# Designing a minibinder against a bacterial thioesterase domain

A binder that docks beside an exposed β-strand has to satisfy backbone hydrogen bonds while fitting its side chains to the surrounding surface. On this target, a bacterial thioesterase domain-containing protein, that surface mixes hydrophobic, polar and charged groups.

The target sequence: MTIDPKDIDAHHRGTLTELLGVRFVEASRERVVAEVDIRDQLRTVGGPLHGGTLMALADIVGATATFLNLPPGTTTTTVESKTNFFEAGRDGVVRAESTPLHRGRRTMVWQTRVTDASGRLLAMTVQTQMVLEA

The starting binder, 80 residues long: GRRRRRLFTLVSVSIQETDGQLQFSMTITPIIADDDDDDDDDDDDVDELLLQASRLKMIAFLLAGDIISELQELLRRRRQ

This is the structural model for those sequences.
Amino acid sequence: MTIDPKDIDAHHRGTLTELLGVRFVEASRERVVAEVDIRDQLRTVGGPLHGGTLMALADIVGATATFLNLPPGTTTTTVESKTNFFEAGRDGVVRAESTPLHRGRRTMVWQTRVTDASGRLLAMTVQTQMVLEA
Amino acid sequence: GRRRRRLFTLVSVSIQETDGQLQFSMTITPIIADDDDDDDDDDDDVDELLLQASRLKMIAFLLAGDIISELQELLRRRRQ
């Protein structure tokens, strides 16, 4: 199943995802990719991308991947998230790519790599999502 | 209310530096403390718990993000 990324963008209208300027590039059950341009409102004092923005981006992309894999009549919540920070984001486009590590009946685990425009790995998140009856 | 439920979310956060690498870890545990043993589930209660967990998650990212950014700058200075 392949989803038009613009439909996912539209789903987030009026939310934090839109406020951050997140735009989806690819969306399937196997892989979700989104990007954000670094702009002054997303920076810390002294210039780099705020670490919380980076974590929020990774979380949004991993949660979207989970959502595309949910059985009908279920929802999801995050139960655990870990991020390793390797380099600060400074300028340009930041890209987040989620791929599955585990897709079970009750849990899903996603790895999300966050890179800058040169392909340098800025951070990596592993998050565990619970599948819940709605 | 006609029924009383205590819904709260436990959020545990850890920030660590090891060998120049920063790690953020978070665990979110929803807790339902229900004085009423009636098994009549209410979708509003589940929705409230999920909203609460989502809000606390974002607060944790925001607060930890300040610390992460400050530590990244300190580590950058130590490399020079």

The binder's second strand pairs with the target from V79 to F85, while its helix crosses target M55 and D59 and reaches the loops carrying T44 and H50. All structures and binding outcomes here are computer predictions, not measurements. Each step mutates the working design, meaning the best binder so far.

## Step 1

Q: Briefly, what do L22Y, I28H and A64L do to binding?

A: They greatly impair predicted binding. In the working design, L22 and I28 pair with the backbone of target F85 and V79, and binder A64 grazes target M55. The variant cannot be placed reliably, so its contacts cannot identify a culprit.

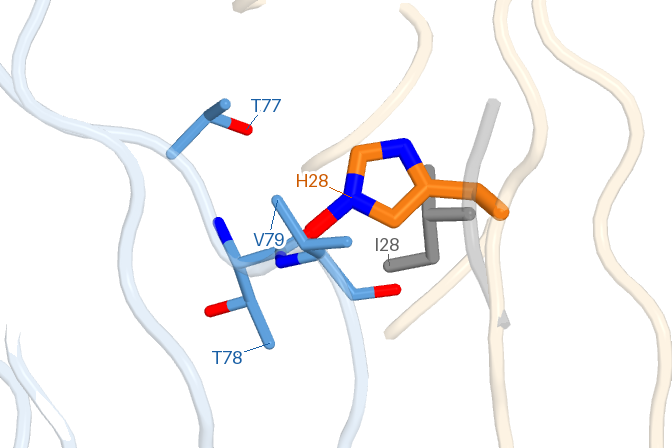
I28H beside target T77, T78 and V79, with the old side chain gray, the new one orange and target residues blue. In every panel, a dashed line is a polar contact in that particular model; a bond that most other predictions lack is treated as absent in the text.

## Step 2

Q: Do Q21R, L22A and S25A raise, lower or preserve binding?

A: They lower it sharply in the prediction. Binder Q21 originally hydrogen-bonds to target N84, binder L22 rests against F85, and binder S25 brushes S81 and K82. Disturbing this stretch may loosen the strand, though no dependable complex emerges to confirm it.

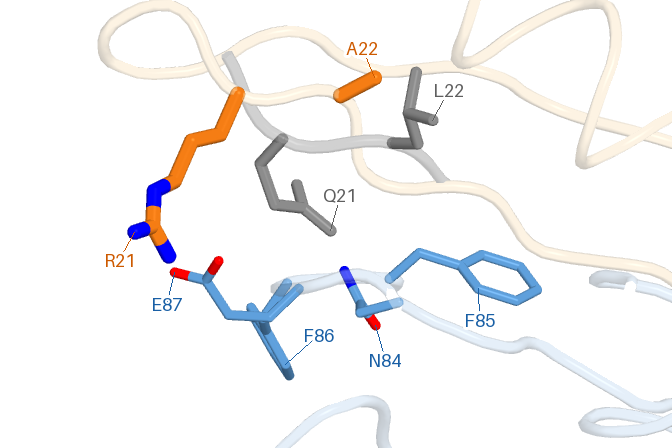
Q21R and L22A, overlaid on the earlier design's pose, near target N84, F85, F86 and E87.

## Step 3

Q: Could you say whether Q21Y, F61W and L62D improve affinity?

A: No, predicted affinity drops steeply. Beforehand, binder Q21 meets target N84 and F86, binder F61 covers M55, A56 and D59, and binder L62 skims H50. Tryptophan may be too bulky, or aspartate costly to shield from water, but the variant's placement is uncertain.

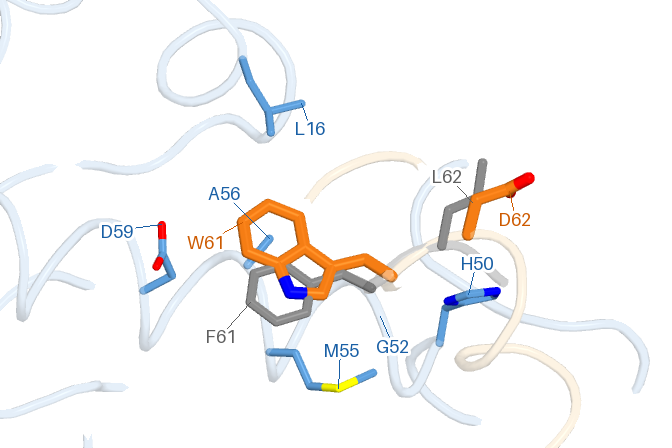
F61W and L62D near target L16, H50, M55, A56 and D59.

## Step 4

Q: Are L22V, Q23E and D43Q bad news for binding?

A: No, good news: predicted binding rises. Binder E23 replaces a hydrogen bond to target K82 with a salt bridge, binder V22 keeps the backbone pairing with F85, and binder Q43 now grazes E133 and A134. Elsewhere, binder I68 gains contact with target M55, while binder Q21 and Q72 lose some packing.

Pairing opposite charges plausibly helps, although no mutation is tested alone. All three enter the working design.

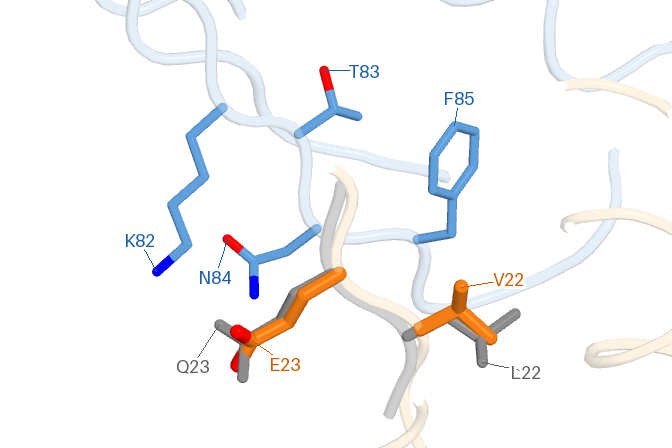
L22V and Q23E alongside target K82, T83, N84 and F85.

## Step 5

Q: Where does the I28Y, F61S and R76D variant land relative to the working design?

A: Far below it in predicted binding. R76D removes a positive charge near target R90, which looks helpful. However, F61S strips the ring from target M55, A56 and D59, and I28Y enlarges the side chain beside target T78. Without a trustworthy docked structure, these effects cannot be separated.

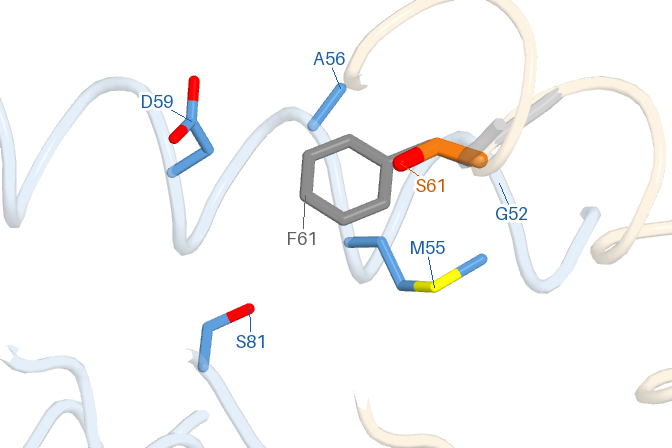
F61S among target G52, M55, A56, D59 and S81.

## Step 6

Q: True or false: F24L, I28H and R76Y make a weaker binder?

A: True, it is predicted to be much weaker. The mutations replace the ring against target M55, the isoleucine against T78 and the arginine near R90, and the new contacts are unresolved. I28H also appears in step 1, making it a suspect, though an unproven one.

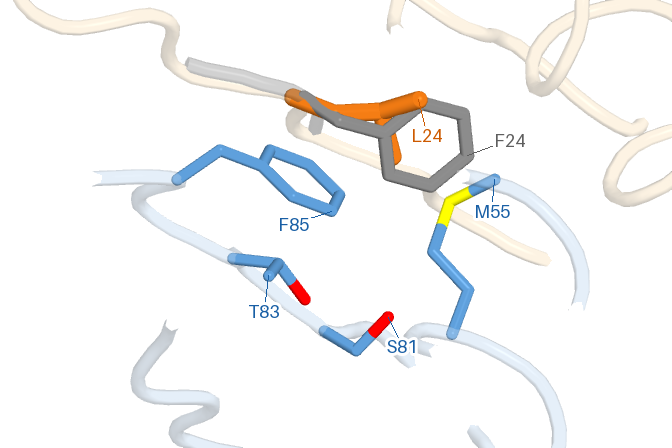
F24L near target M55, S81, T83 and F85.

## Step 7

Q: In short, how does M26Y affect binding?

A: It severely impairs modelled binding. The tyrosine keeps methionine's backbone hydrogen bond to target S81 and adds packing against T78 and S81, while binder S25 settles against target K82. These contacts do not explain the loss. Perhaps the rigid ring fits less comfortably than a flexible methionine.

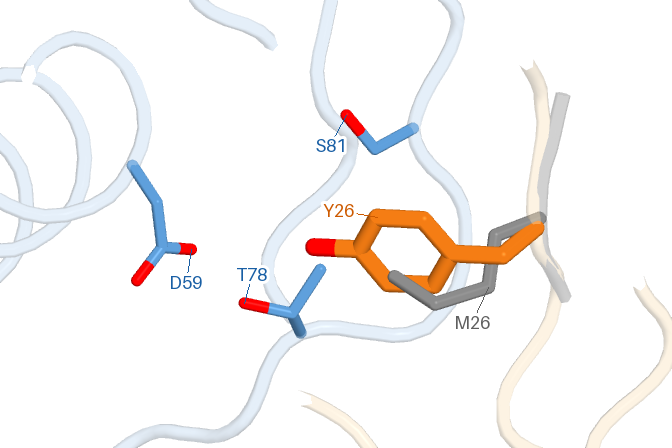
M26Y near target D59, T78 and S81.

## Step 8

Q: Is binding raised, lowered or preserved by T27S, K57P and D66T?

A: It is predicted to be greatly lowered. Binder K57 normally forms a salt bridge with target D59 and a hydrogen bond to T78. Binder T27 touches target E80, and binder D66 hydrogen-bonds to H50. Proline removes the lysine's charge and may distort the helix, but the variant has no reliable placement and all three mutations could contribute.

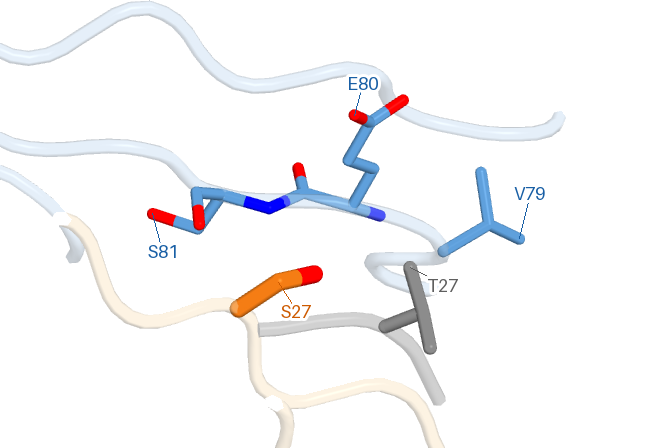
T27S, overlaid on the earlier design's pose, beside target V79, E80 and S81.

## Step 9

Q: Would you expect R4G, Q21Y and I68V to improve affinity?

A: No, computed affinity is about steady. Binder Y21 trades a hydrogen bond to target N84 for packing against N84 and F86. Binder V68 keeps target F85 but loses M55, and binder Q72 gains contacts with E87 and A88. Binder position 4 has no lasting contact either way. The working design stays unchanged.

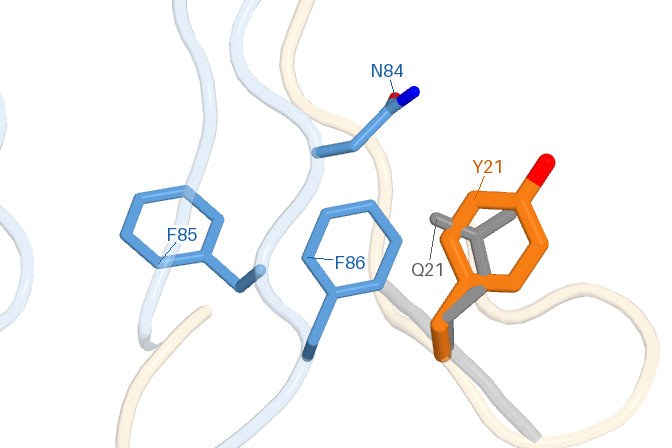
Q21Y beside target N84, F85 and F86.

## Step 10

Q: Frankly, is S69D bad news for binding?

A: No, it is good news: modelled binding strengthens. In the working design, serine simply rests against target T44. Aspartate keeps that contact, touches target H50, and hydrogen-bonds to T44 and the G51 backbone. Its carboxylate probably suits the hydrogen-bond donors gathered here. S69D is carried forward.

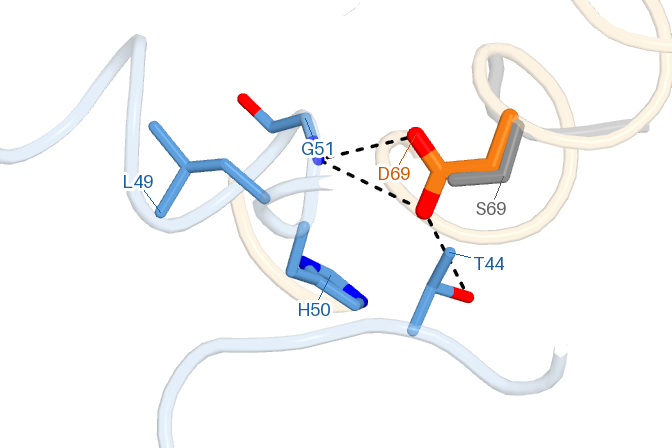
S69D among target T44, L49, H50 and G51.

## Step 11

Q: Where does I68V alone stand against the working design?

A: About on par in predicted binding. The shorter side chain again loses target M55 and retains F85, suggesting that its reach to M55 is dispensable. The binder keeps I68.

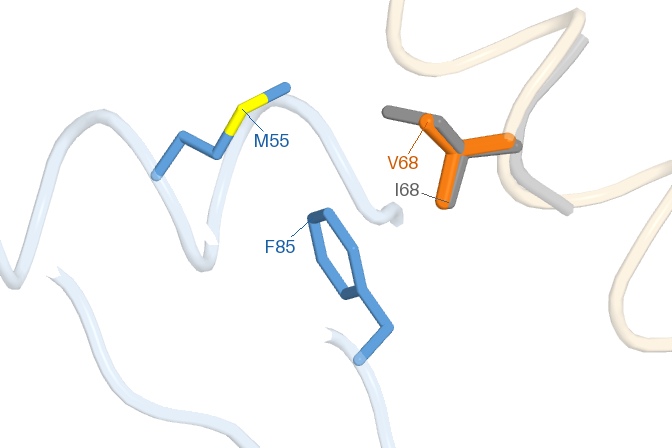
I68V near target M55 and F85.

## Step 12

Q: True or false: S54G weakens the binder's hold on the target?

A: False; predicted binding barely shifts. Neither residue at this helix position makes a persistent target contact. Glycine can destabilize helices, yet it seems tolerated here. The mutation is not kept.

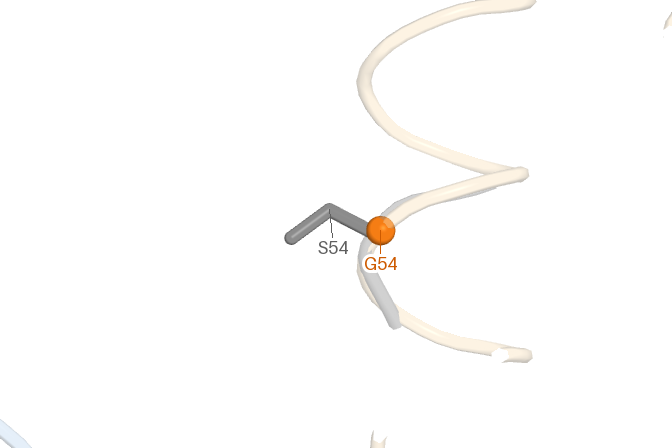
S54G, with no target residue close enough to draw.

## Step 13

Q: Briefly, what is the effect of I28V, F61M and D69F?

A: They badly impair computed binding. Binder V28 keeps its backbone pairing but loses target T78, and binder M61 loses A56. Binder F69 lies against target T44 and P48 without aspartate's hydrogen bonds. Binder R79 also loses its salt bridge to target E87, although binder V22 gains packing with F85. The losses may well add up.

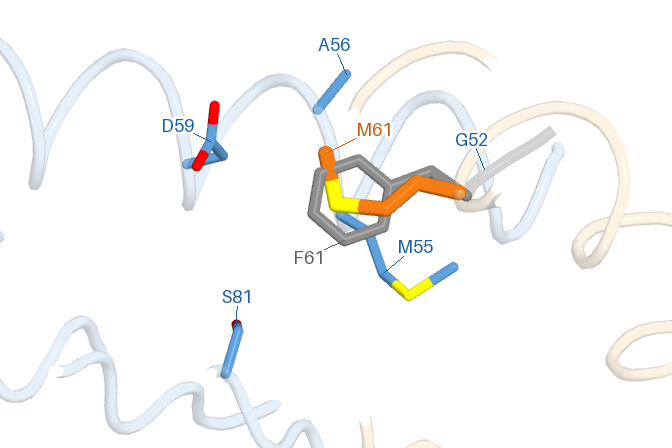
F61M among target G52, M55, A56, D59 and S81.

## Step 14

Q: Does T18V raise, lower or preserve binding?

A: It roughly preserves predicted binding. This position on the binder's first strand has no stable target contact before or after, which probably explains the indifference. T18 stays.

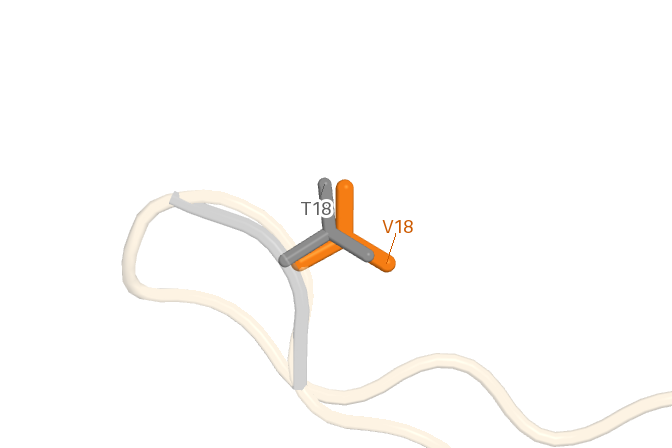
T18V, with no target residue near enough to show.

## Step 15

Q: Could you tell me whether I68K improves affinity?

A: No, expected affinity falls a long way. Lysine still meets target F85 but exchanges M55 for G51. Binder D69 loses its hydrogen bond to target T44, and binder R79 its salt bridge to E87, while binder V22 gains packing with F85. Since valine gives up M55 harmlessly, the likelier problem is a long, charged side chain in a hydrophobic spot.

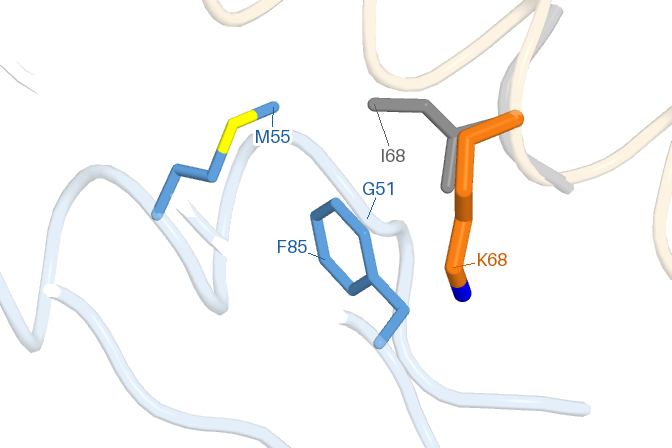
I68K near target G51, M55 and F85.

## Step 16

Q: Do Q21Y, S54G and L62V spell bad news for binding?

A: No, the prediction is essentially neutral. Binder Y21 again swaps its hydrogen bond for packing against target N84 and F86. Binder G54 makes no steady contact, and binder V62, like leucine, only skims target H50. None is adopted.

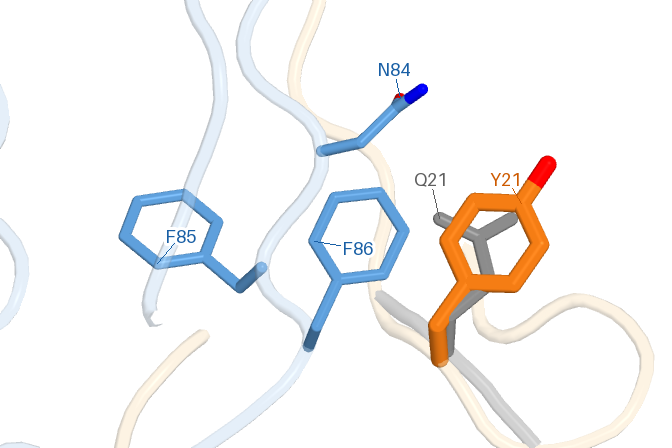
Q21Y next to target N84, F85 and F86.

## The final design and what the target wants

The best design comes from step 10 and carries L22V, Q23E, D43Q and S69D. Its predicted binding is far better than the starting binder's, and its interface is modelled with confidence.

The final sequence: GRRRRRLFTLVSVSIQETDGQVEFSMTITPIIADDDDDDDDDQDDVDELLLQASRLKMIAFLLAGDIIDELQELLRRRRQ

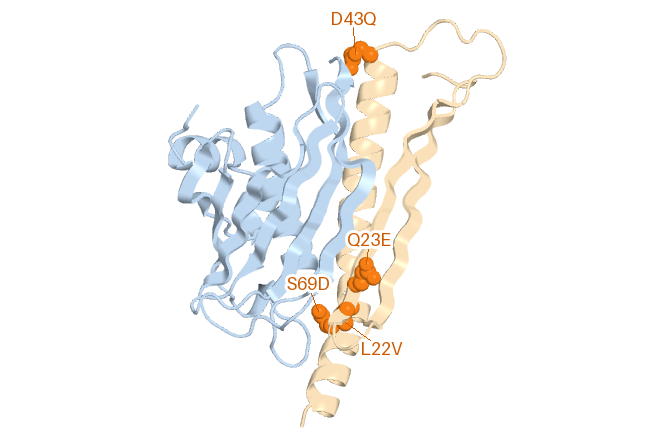
The final complex, with the target pale blue, the binder pale orange and side chains that differ from the start as orange spheres.

The predictions favor a binder strand whose positions 22, 24, 26 and 28 pair with the backbone of target F85, T83, S81 and V79. The best version uses hydrophobic valine, phenylalanine, methionine and isoleucine there, with glutamate at 23 facing target K82.

On the binder's helix, the clearest preference is aspartate at 69, hydrogen-bonding to target T44 and G51. Position 68 suits isoleucine or valine against target F85. The binder also retains F61 over target M55 and A56, K57 against D59, and D66 beside H50, though these are only tested in combinations. Binder positions 4, 18, 21, 54 and 62 tolerate at least one substitution.

The predictions argue against tyrosine at binder position 26 and lysine at 68. More tentatively, they disfavor proline at 57, phenylalanine at 69, and replacing F24, I28 or F61.